# Side-chain replacements in a minibinder against an Amphibacillus DUF2624 protein

The target is a DUF2624 family protein from Amphibacillus: MNPIFKKVVRKKLTEVSPSELIIQAQDYQVELTQNQATQIVNMLKQKKLDPFKKTDLVKMLTFLEQITDQATVKKAKIILNQFIKQYDIAEWFY

The starting design is a 64-residue minibinder: SRSKRRAYISLGRHLLYLYARSGREGSSELEAMADRAYEVERSGEEFSEDEFRAMISLLERLAQ

Modelled complex:
């Protein structure tokens, strides 16, 4: 596995802006308010969680539910599973 | 493997488009590489070793 792809993904998560997050979420039919997007971005910047570490991923989804709702987290899990299959990256998660 | 390499190229294309859409400096270079990867996938051509290394170099710069 090439570690540069994982590093770029981790870095992008800490660099995303609230405006960018809203636009990206809309592509997947997820509506976020400005306040929700700001809180998500702040959590990503402050917590420094590794999305590929399973326990950290659970924490990230828990924070997402607290900021948004159960329906949004359910959609996020579906989107994540689609990415894992599309790019064949199940092995990246430890 | 070849299927794993294709998955990396596809993901690389996606990441380059994400960065290009964010409006950061140098976005035309990122978009050009992503467009080339798209053409290769669509046409059935093979991404050369030099092209793949160029994509990796761009990703390394983004990771810095």
């Amino acid at each position: 596995m090439n570690p540069i792809f994982k590093k770029v993904v981790r870095k992008k998560l800490t660099e995303v802006s609230p405006s960018e997050l809203i636009i990206q979420a809309q592509d997947y039919q997820v509506e976020l308010t400005q306040n929700q997007a700001t809180q998500i971005v702040n959590m990503l910047k402050q917590k420094k969680l590794d999305p590929f570490k399973k326990t950290d991923l659970v924490k990230m989804l828990t924070f997402l539910e607290q900021i948004t709702d159960q329906a949004t987290v359910k959609k996020a899990k579906i989107i994540l599973n689609q990415f894992i299959k599309q790019y064949d990256i199940a092995e990246w998660f430890y | 493997s070849r299927s794993k390499r294709r998955a990396y190229i596809s993901l690389g294309r996606h990441l380059l488009y994400l960065y290009a859409r964010s409006g950061r400096e140098g976005s035309s270079e990122l978009e050009a590489m992503a467009d080339r990867a798209y053409e290769v996938e669509r046409s059935g051509e093979e991404f050369s070793e030099d092209e793949f290394r160029a994509m990796i170099s761009l990703l390394e710069r983004l990771a810095q």

The site is mostly helical. Its hydrophobic part comprises the target's Ile4, Phe5, Val8, Val9, Tyr87 and Trp92, bordered by polar residues such as Lys11, Lys12, Glu15, Gln24, Asp88 and Glu91. The binder meets it mainly with helix 1, from Lys4 to Arg21, and helix 3, from Ile56 to Ala63.

All structures and binding effects here are computed predictions, and none has been measured. Each mutant is compared with its parent, meaning the best design up to that point.

## 1. L59Y

L59Y probably impairs binding severely. In the parent, Leu59 on helix 3 rests against the target's Phe5 and Val8. The mutant cannot be placed reliably on the target, so there are no new contacts to read. A plausible explanation is that tyrosine's rigid ring and hydroxyl fit poorly in a hydrophobic space that accommodates leucine. Leu59 stays.

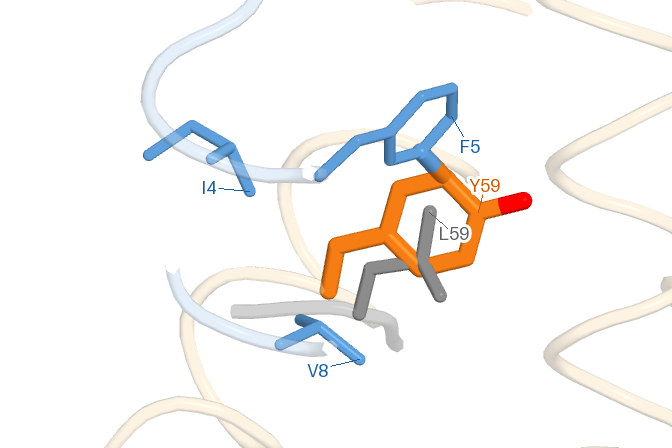
L59Y beside target Ile4, Phe5 and Val8, with the old side chain in gray, the new one in orange and target residues in blue. Here and below, any dashes link polar atoms that lie close in one sampled model; the text counts only contacts that most of the models share.

## 2. L18S

L18S on the binder: predicted binding is down against the parent. Leu18 on helix 1 lies against the target's Gln24. Serine hydrogen-bonds to that glutamine instead, and its backbone bonds to target Lys12. These polar interactions apparently fail to repay the loss of leucine's nonpolar surface, so Leu18 is kept.

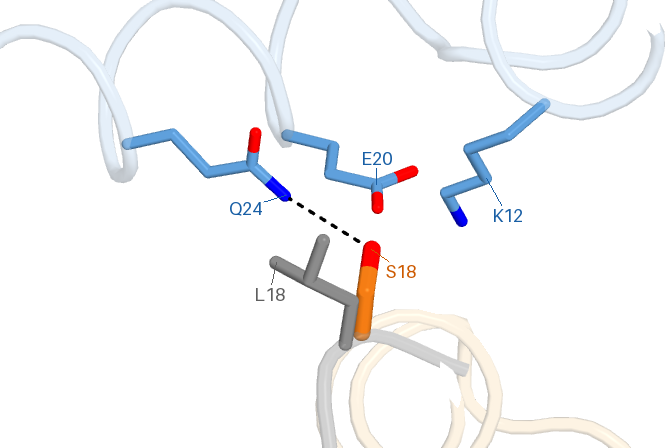
L18S with target Lys12, Glu20 and Gln24.

## 3. L11W

A note on L11W: computed binding goes down sharply. Leu11 on helix 1 nestles among the target's aromatic Phe5, Tyr87 and Trp92. With tryptophan there, no dependable binding arrangement emerges. The indole is probably too bulky to sit comfortably in that cluster, and the parent is unchanged.

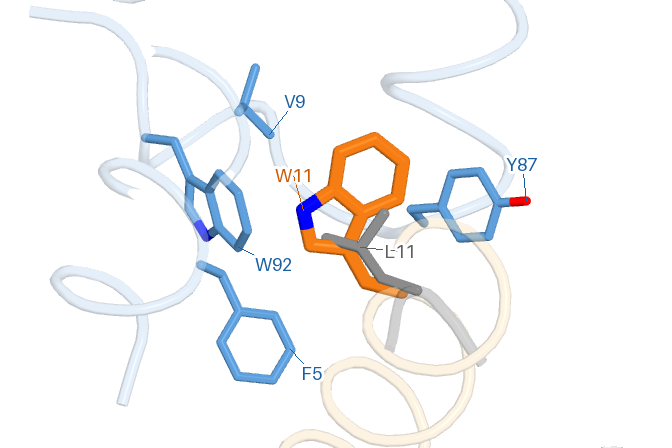
L11W among target Phe5, Val9, Tyr87 and Trp92.

## 4. Y19F

Compared with the parent, the binder carrying Y19F shows a gain in predicted affinity. Tyr19 on helix 1 contacts the target's Val8 and Lys12 and hydrogen-bonds to its Glu15. Phenylalanine gives up that bond but keeps the ring contacts. Elsewhere, binder Leu18 gains a backbone hydrogen bond to target Lys12, while binder Tyr8 loses contact with target Trp92 and binder Arg21 loses its salt bridge to target Asp27.

The ring seems to be the useful part. A hydroxyl must shed water to bond across an interface, and that exchange may not pay here. Y19F becomes the parent.

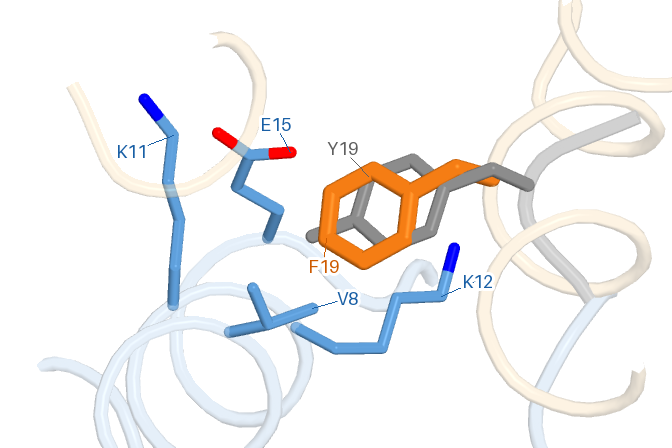
Y19F with target Val8, Lys11, Lys12 and Glu15.

## 5. Y8S

After Y8S, the modelled affinity is higher. Tyr8 on helix 1 lies across the target's Met1, Asn2 and Phe5, whereas serine touches only Phe5. Binder Lys4 now also leans against target Asp88, and binder Ile56 reaches target Ile4. Removing a large ring beside the target's N-terminus may let both binder helices seat better. The parent is now Y19F+Y8S.

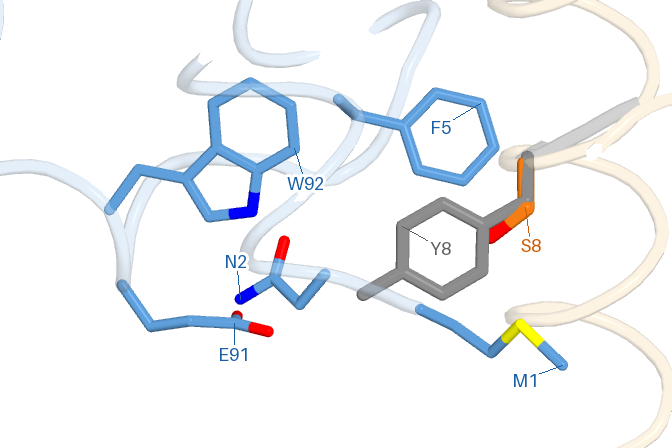
Y8S with target Met1, Asn2, Phe5, Glu91 and Trp92.

## 6. A7D

When A7D is introduced into the parent, binding is predicted to weaken. Ala7 on helix 1 touches the target's Tyr87. Aspartate keeps that contact but brings a negative charge close to target Asp88, and binder Lys4 no longer nestles against that residue. Repulsion between the carboxylates is a likely contributor. Ala7 stays.

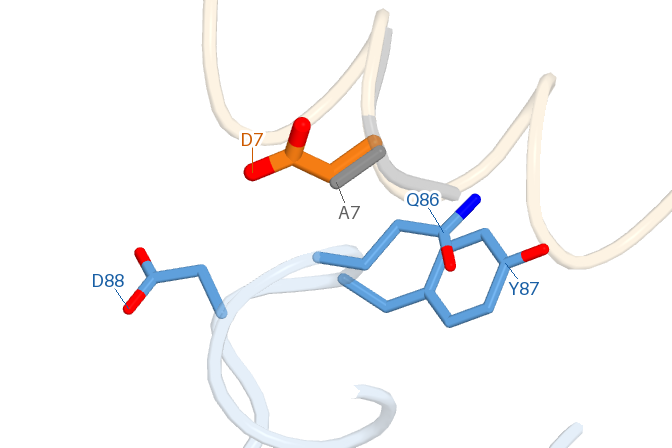
A7D beside target Gln86, Tyr87 and Asp88.

## 7. L18H

L18H probably impairs binding. The parent's Leu18 rests against target Gln24 and makes a backbone hydrogen bond to target Lys12. Histidine reverses this, leaning on Lys12 and hydrogen-bonding to Gln24. Binder His14 also gains a bond to target Lys12, and binder Lys4 touches target Met1.

As with serine, new hydrogen bonds come with a poorer result, suggesting that this position prefers a nonpolar side chain. Leucine is retained.

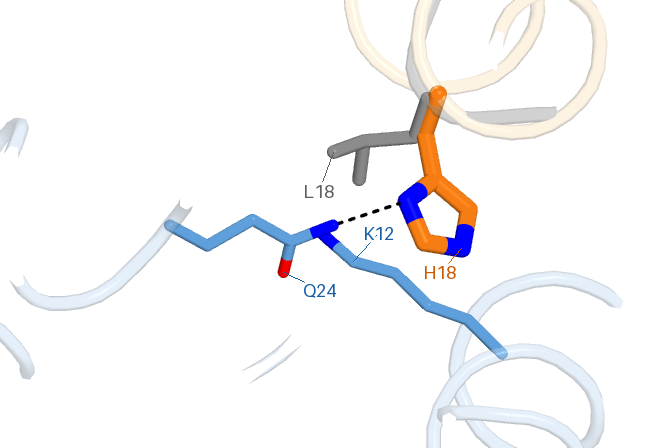
L18H with target Lys12 and Gln24.

## 8. R21H

R21H on the binder: computed binding is about level with the parent. Arg21 on helix 1 only grazes the target's Gln24 and Asp27, having lost its salt bridge with Y19F. Histidine makes no lasting target contact, although binder His14 gains a hydrogen bond to target Tyr87. There seems to be little to lose at this position, and the replacement is not carried forward.

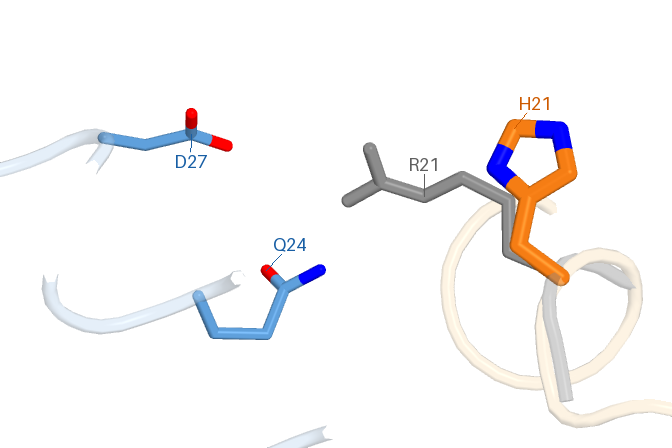
R21H with target Gln24 and Asp27.

## 9. E60W

A note on E60W: predicted binding falls a long way. Glu60 on helix 3 lies against the target's Ile4. Tryptophan does too, but the binder shifts on the target. Its Leu11 picks up target Phe83, while its Leu18 and Ile56 lose their packing with target Gln24 and Ile4, respectively. Accommodating the indole appears to disturb the fit of both helices. Glu60 stays.

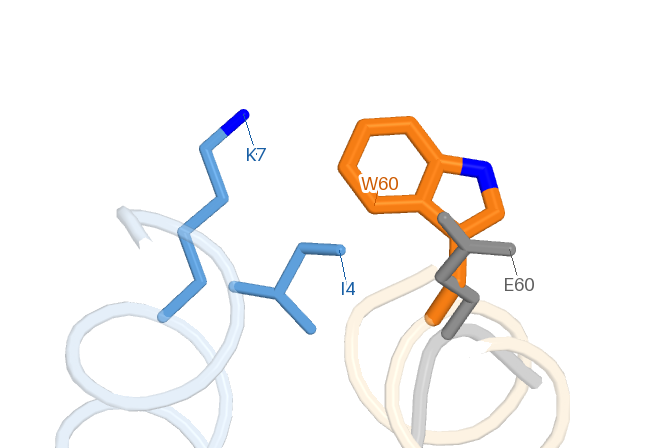
E60W beside target Ile4 and Lys7.

## 10. L11W on Y19F+Y8S

Compared with the current parent, the binder carrying L11W shows a large loss of predicted affinity. In this background the contacts can be read: tryptophan keeps leucine's target partners Phe5, Tyr87 and Trp92, and adds Val9. However, binder Lys4 loses its hydrogen bond, salt bridge and packing with target Asp88.

The bigger ring may lever the start of helix 1 away from that loop, so a local gain is paid for elsewhere. The mutant is dropped.

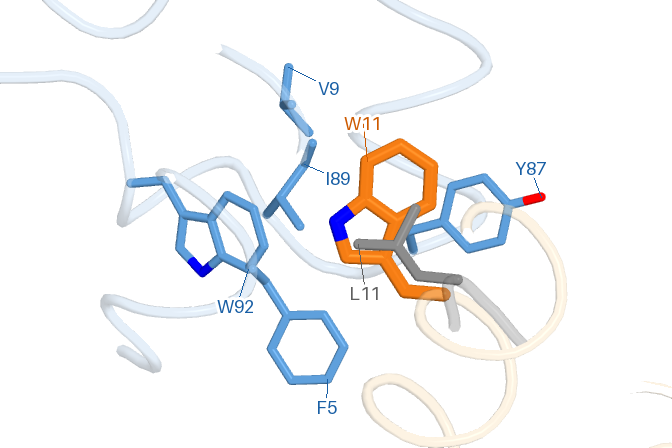
L11W among target Phe5, Val9, Tyr87, Ile89 and Trp92.

## 11. G12S

After G12S, the expected affinity is much lower. Gly12 on helix 1 only brushes the target's Phe5, and serine does no more. The losses lie elsewhere: binder Lys4, Leu15 and Ile56 stop packing against target Asp88, Val9 and Ile4, respectively. Glycine may permit a close approach that even a small side chain upsets, though the local contacts do not establish this. Gly12 is kept.

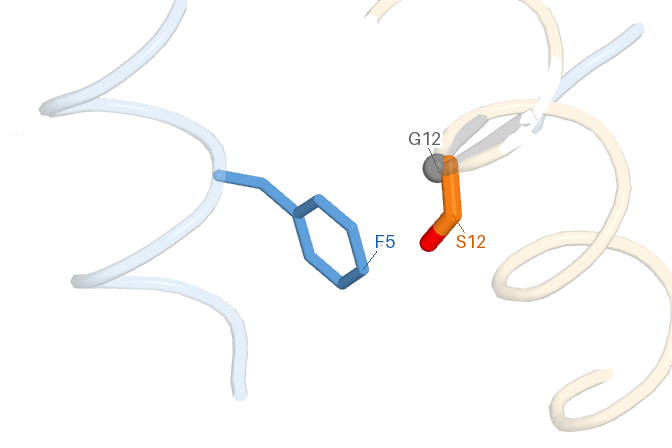
G12S beside target Phe5.

## 12. Q64E

When Q64E is introduced into the parent, modelled binding is essentially unchanged. The binder's last residue hydrogen-bonds to target Lys11 through its backbone, which glutamate does just as glutamine does. The added charge forms no salt bridge, and binder Lys4 loses its packing with target Asp88 at no evident cost. The parent keeps Gln64.

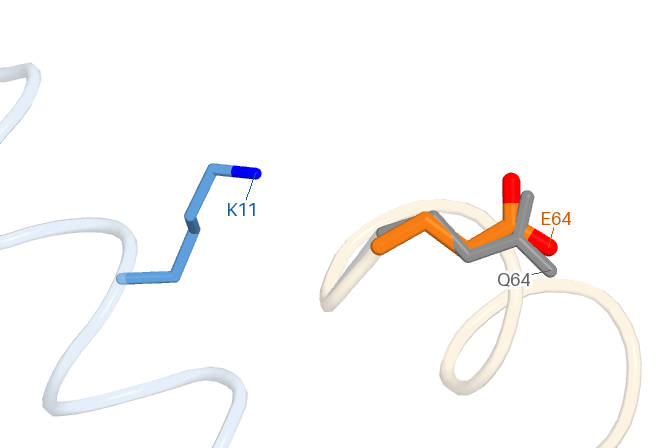
Q64E beside target Lys11.

## 13. E60I

E60I probably impairs binding greatly. Glu60 contacts the target's Ile4, so a hydrophobic replacement might look suitable, yet the mutant yields no trustworthy complex and no contacts to explain why. Together with E60W, this suggests that the position needs glutamate's flexibility or charge more than extra hydrophobic surface. Glu60 remains.

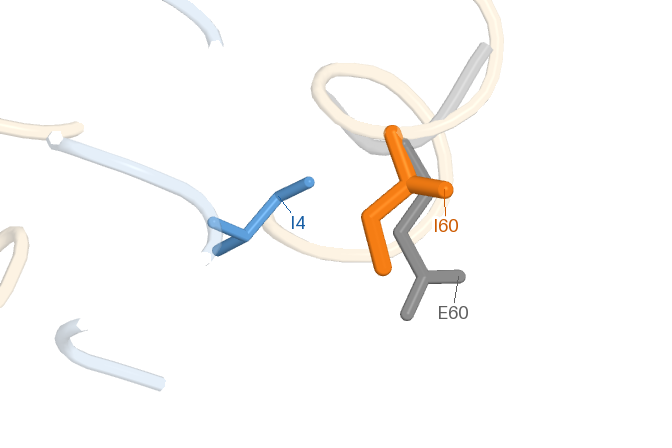
E60I laid onto the parent's pose, beside target Ile4.

## 14. A7W

A7W on the binder: predicted binding is far below the parent's. Where alanine touches only target Tyr87, tryptophan also reaches target Asp88, and binder Lys4 loses both its packing there and its hydrogen bond to the Asp88 backbone. The indole seems to crowd the lysine aside. Taken with A7D, this points to a small, neutral residue, and Ala7 stays.

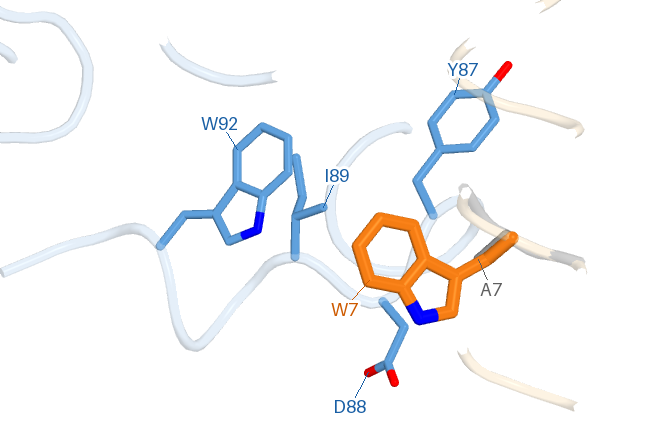
A7W with target Tyr87, Asp88, Ile89 and Trp92.

## 15. F19D

A note on F19D: computed binding drops steeply. The parent's Phe19 covers the target's Val8 and Lys12, and aspartate trades that packing for a salt bridge to Lys12. An ion pair competing with water is probably a poor substitute for buried nonpolar surface. This agrees with Y19F, where the less polar option also fares better. Phe19 is retained.

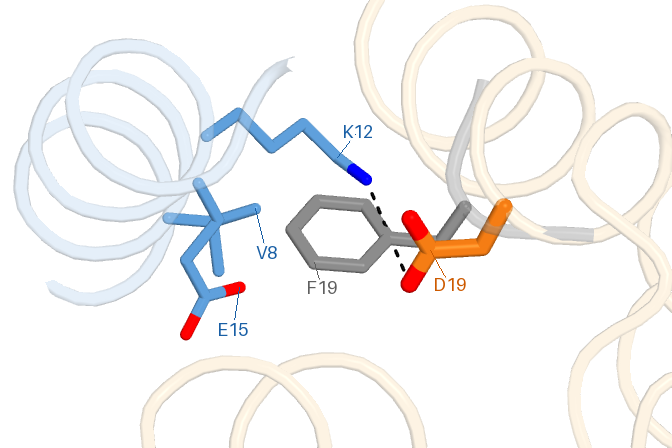
F19D with target Val8, Lys12 and Glu15.

## 16. G12Q

Compared with the parent, the binder carrying G12Q shows a large loss of expected affinity. Glycine makes only glancing contact with target Phe5, and with glutamine the binder has no well-defined placement. Since serine is also poorly tolerated, the simplest inference is that there is no room for a side chain. Gly12 stays.

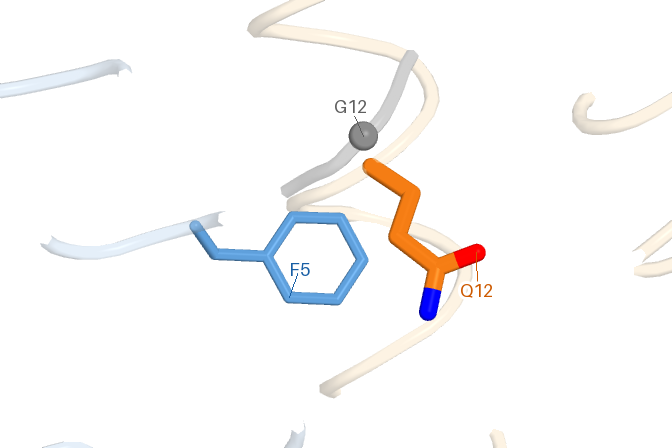
G12Q beside target Phe5.

## 17. L11K

After L11K, the predicted affinity is far lower. Leu11 is surrounded by the target's Phe5, Tyr87 and Trp92, and the lysine mutant gives no reliable bound structure. Burying a charge among those rings would carry a heavy desolvation cost, which is the likely problem. The parent is unchanged.

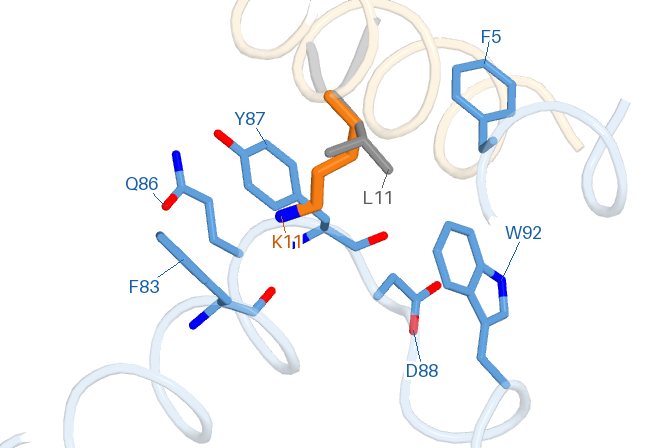
L11K laid onto the parent's pose, with target Phe5, Phe83, Gln86, Tyr87, Asp88 and Trp92.

## 18. L11M

When L11M is introduced into the parent, computed binding is weakened. Methionine keeps leucine's contacts with target Phe5, Tyr87 and Trp92 and adds Ile89, but binder Ala7 and Lys4 lose their packing with target Tyr87 and Asp88. The penalty is smaller than for tryptophan or lysine, suggesting suitable chemistry but a poorer shape than branched leucine. Leu11 stays.

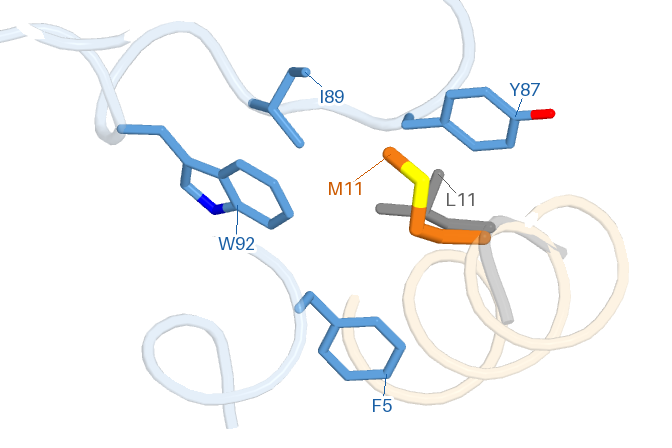
L11M among target Phe5, Tyr87, Ile89 and Trp92.

## The best design and what the target wants

The best design is Y19F+Y8S, predicted to bind far better than the starting one: SRSKRRASISLGRHLLYLFARSGREGSSELEAMADRAYEVERSGEEFSEDEFRAMISLLERLAQ

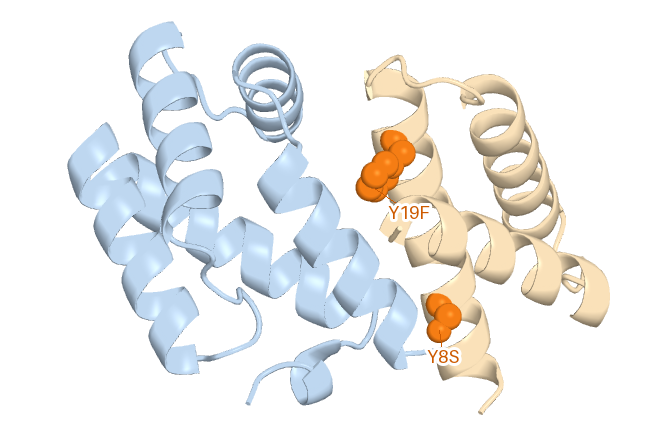
The final complex, with the target in pale blue, the binder in pale orange and the side chains changed by Y19F+Y8S as orange spheres.

The predictions favor a closely fitted hydrophobic center. On binder helix 1, Leu11 sits among target Phe5, Tyr87 and Trp92, Leu15 covers target Val8 and Val9, and Phe19 lies against target Val8 and Lys12. On helix 3, Ile56 and Leu59 share the target's Ile4 and Phe5, with Leu59 also reaching Val8. Leucine is the best option tried at binder positions 11, 18 and 59, and a plain aromatic ring is best at 19. Leu15 and Ile56 are never replaced, so their importance is inferred from contacts alone.

Beside that center, the predictions favor small binder residues: alanine at 7, serine over tyrosine at 8, and glycine at 12. Toward the edges, binder Lys4 forms salt bridges with target Asp88 and Glu91, and in the final design binder Arg24 pairs with target Glu15, though neither is tested directly. Binder position 60 prefers glutamate to either hydrophobic alternative, while 21 and 64 each tolerate the one replacement tried.

The changes to avoid, as modelled, are extra bulk at binder positions 7, 11, 12 and 59, charge at 7, 11 and 19, and trading nonpolar packing for polar bonds at 18 and 19. On this target, the predictions favor side chains that let both helices seat together over those that merely add a local contact.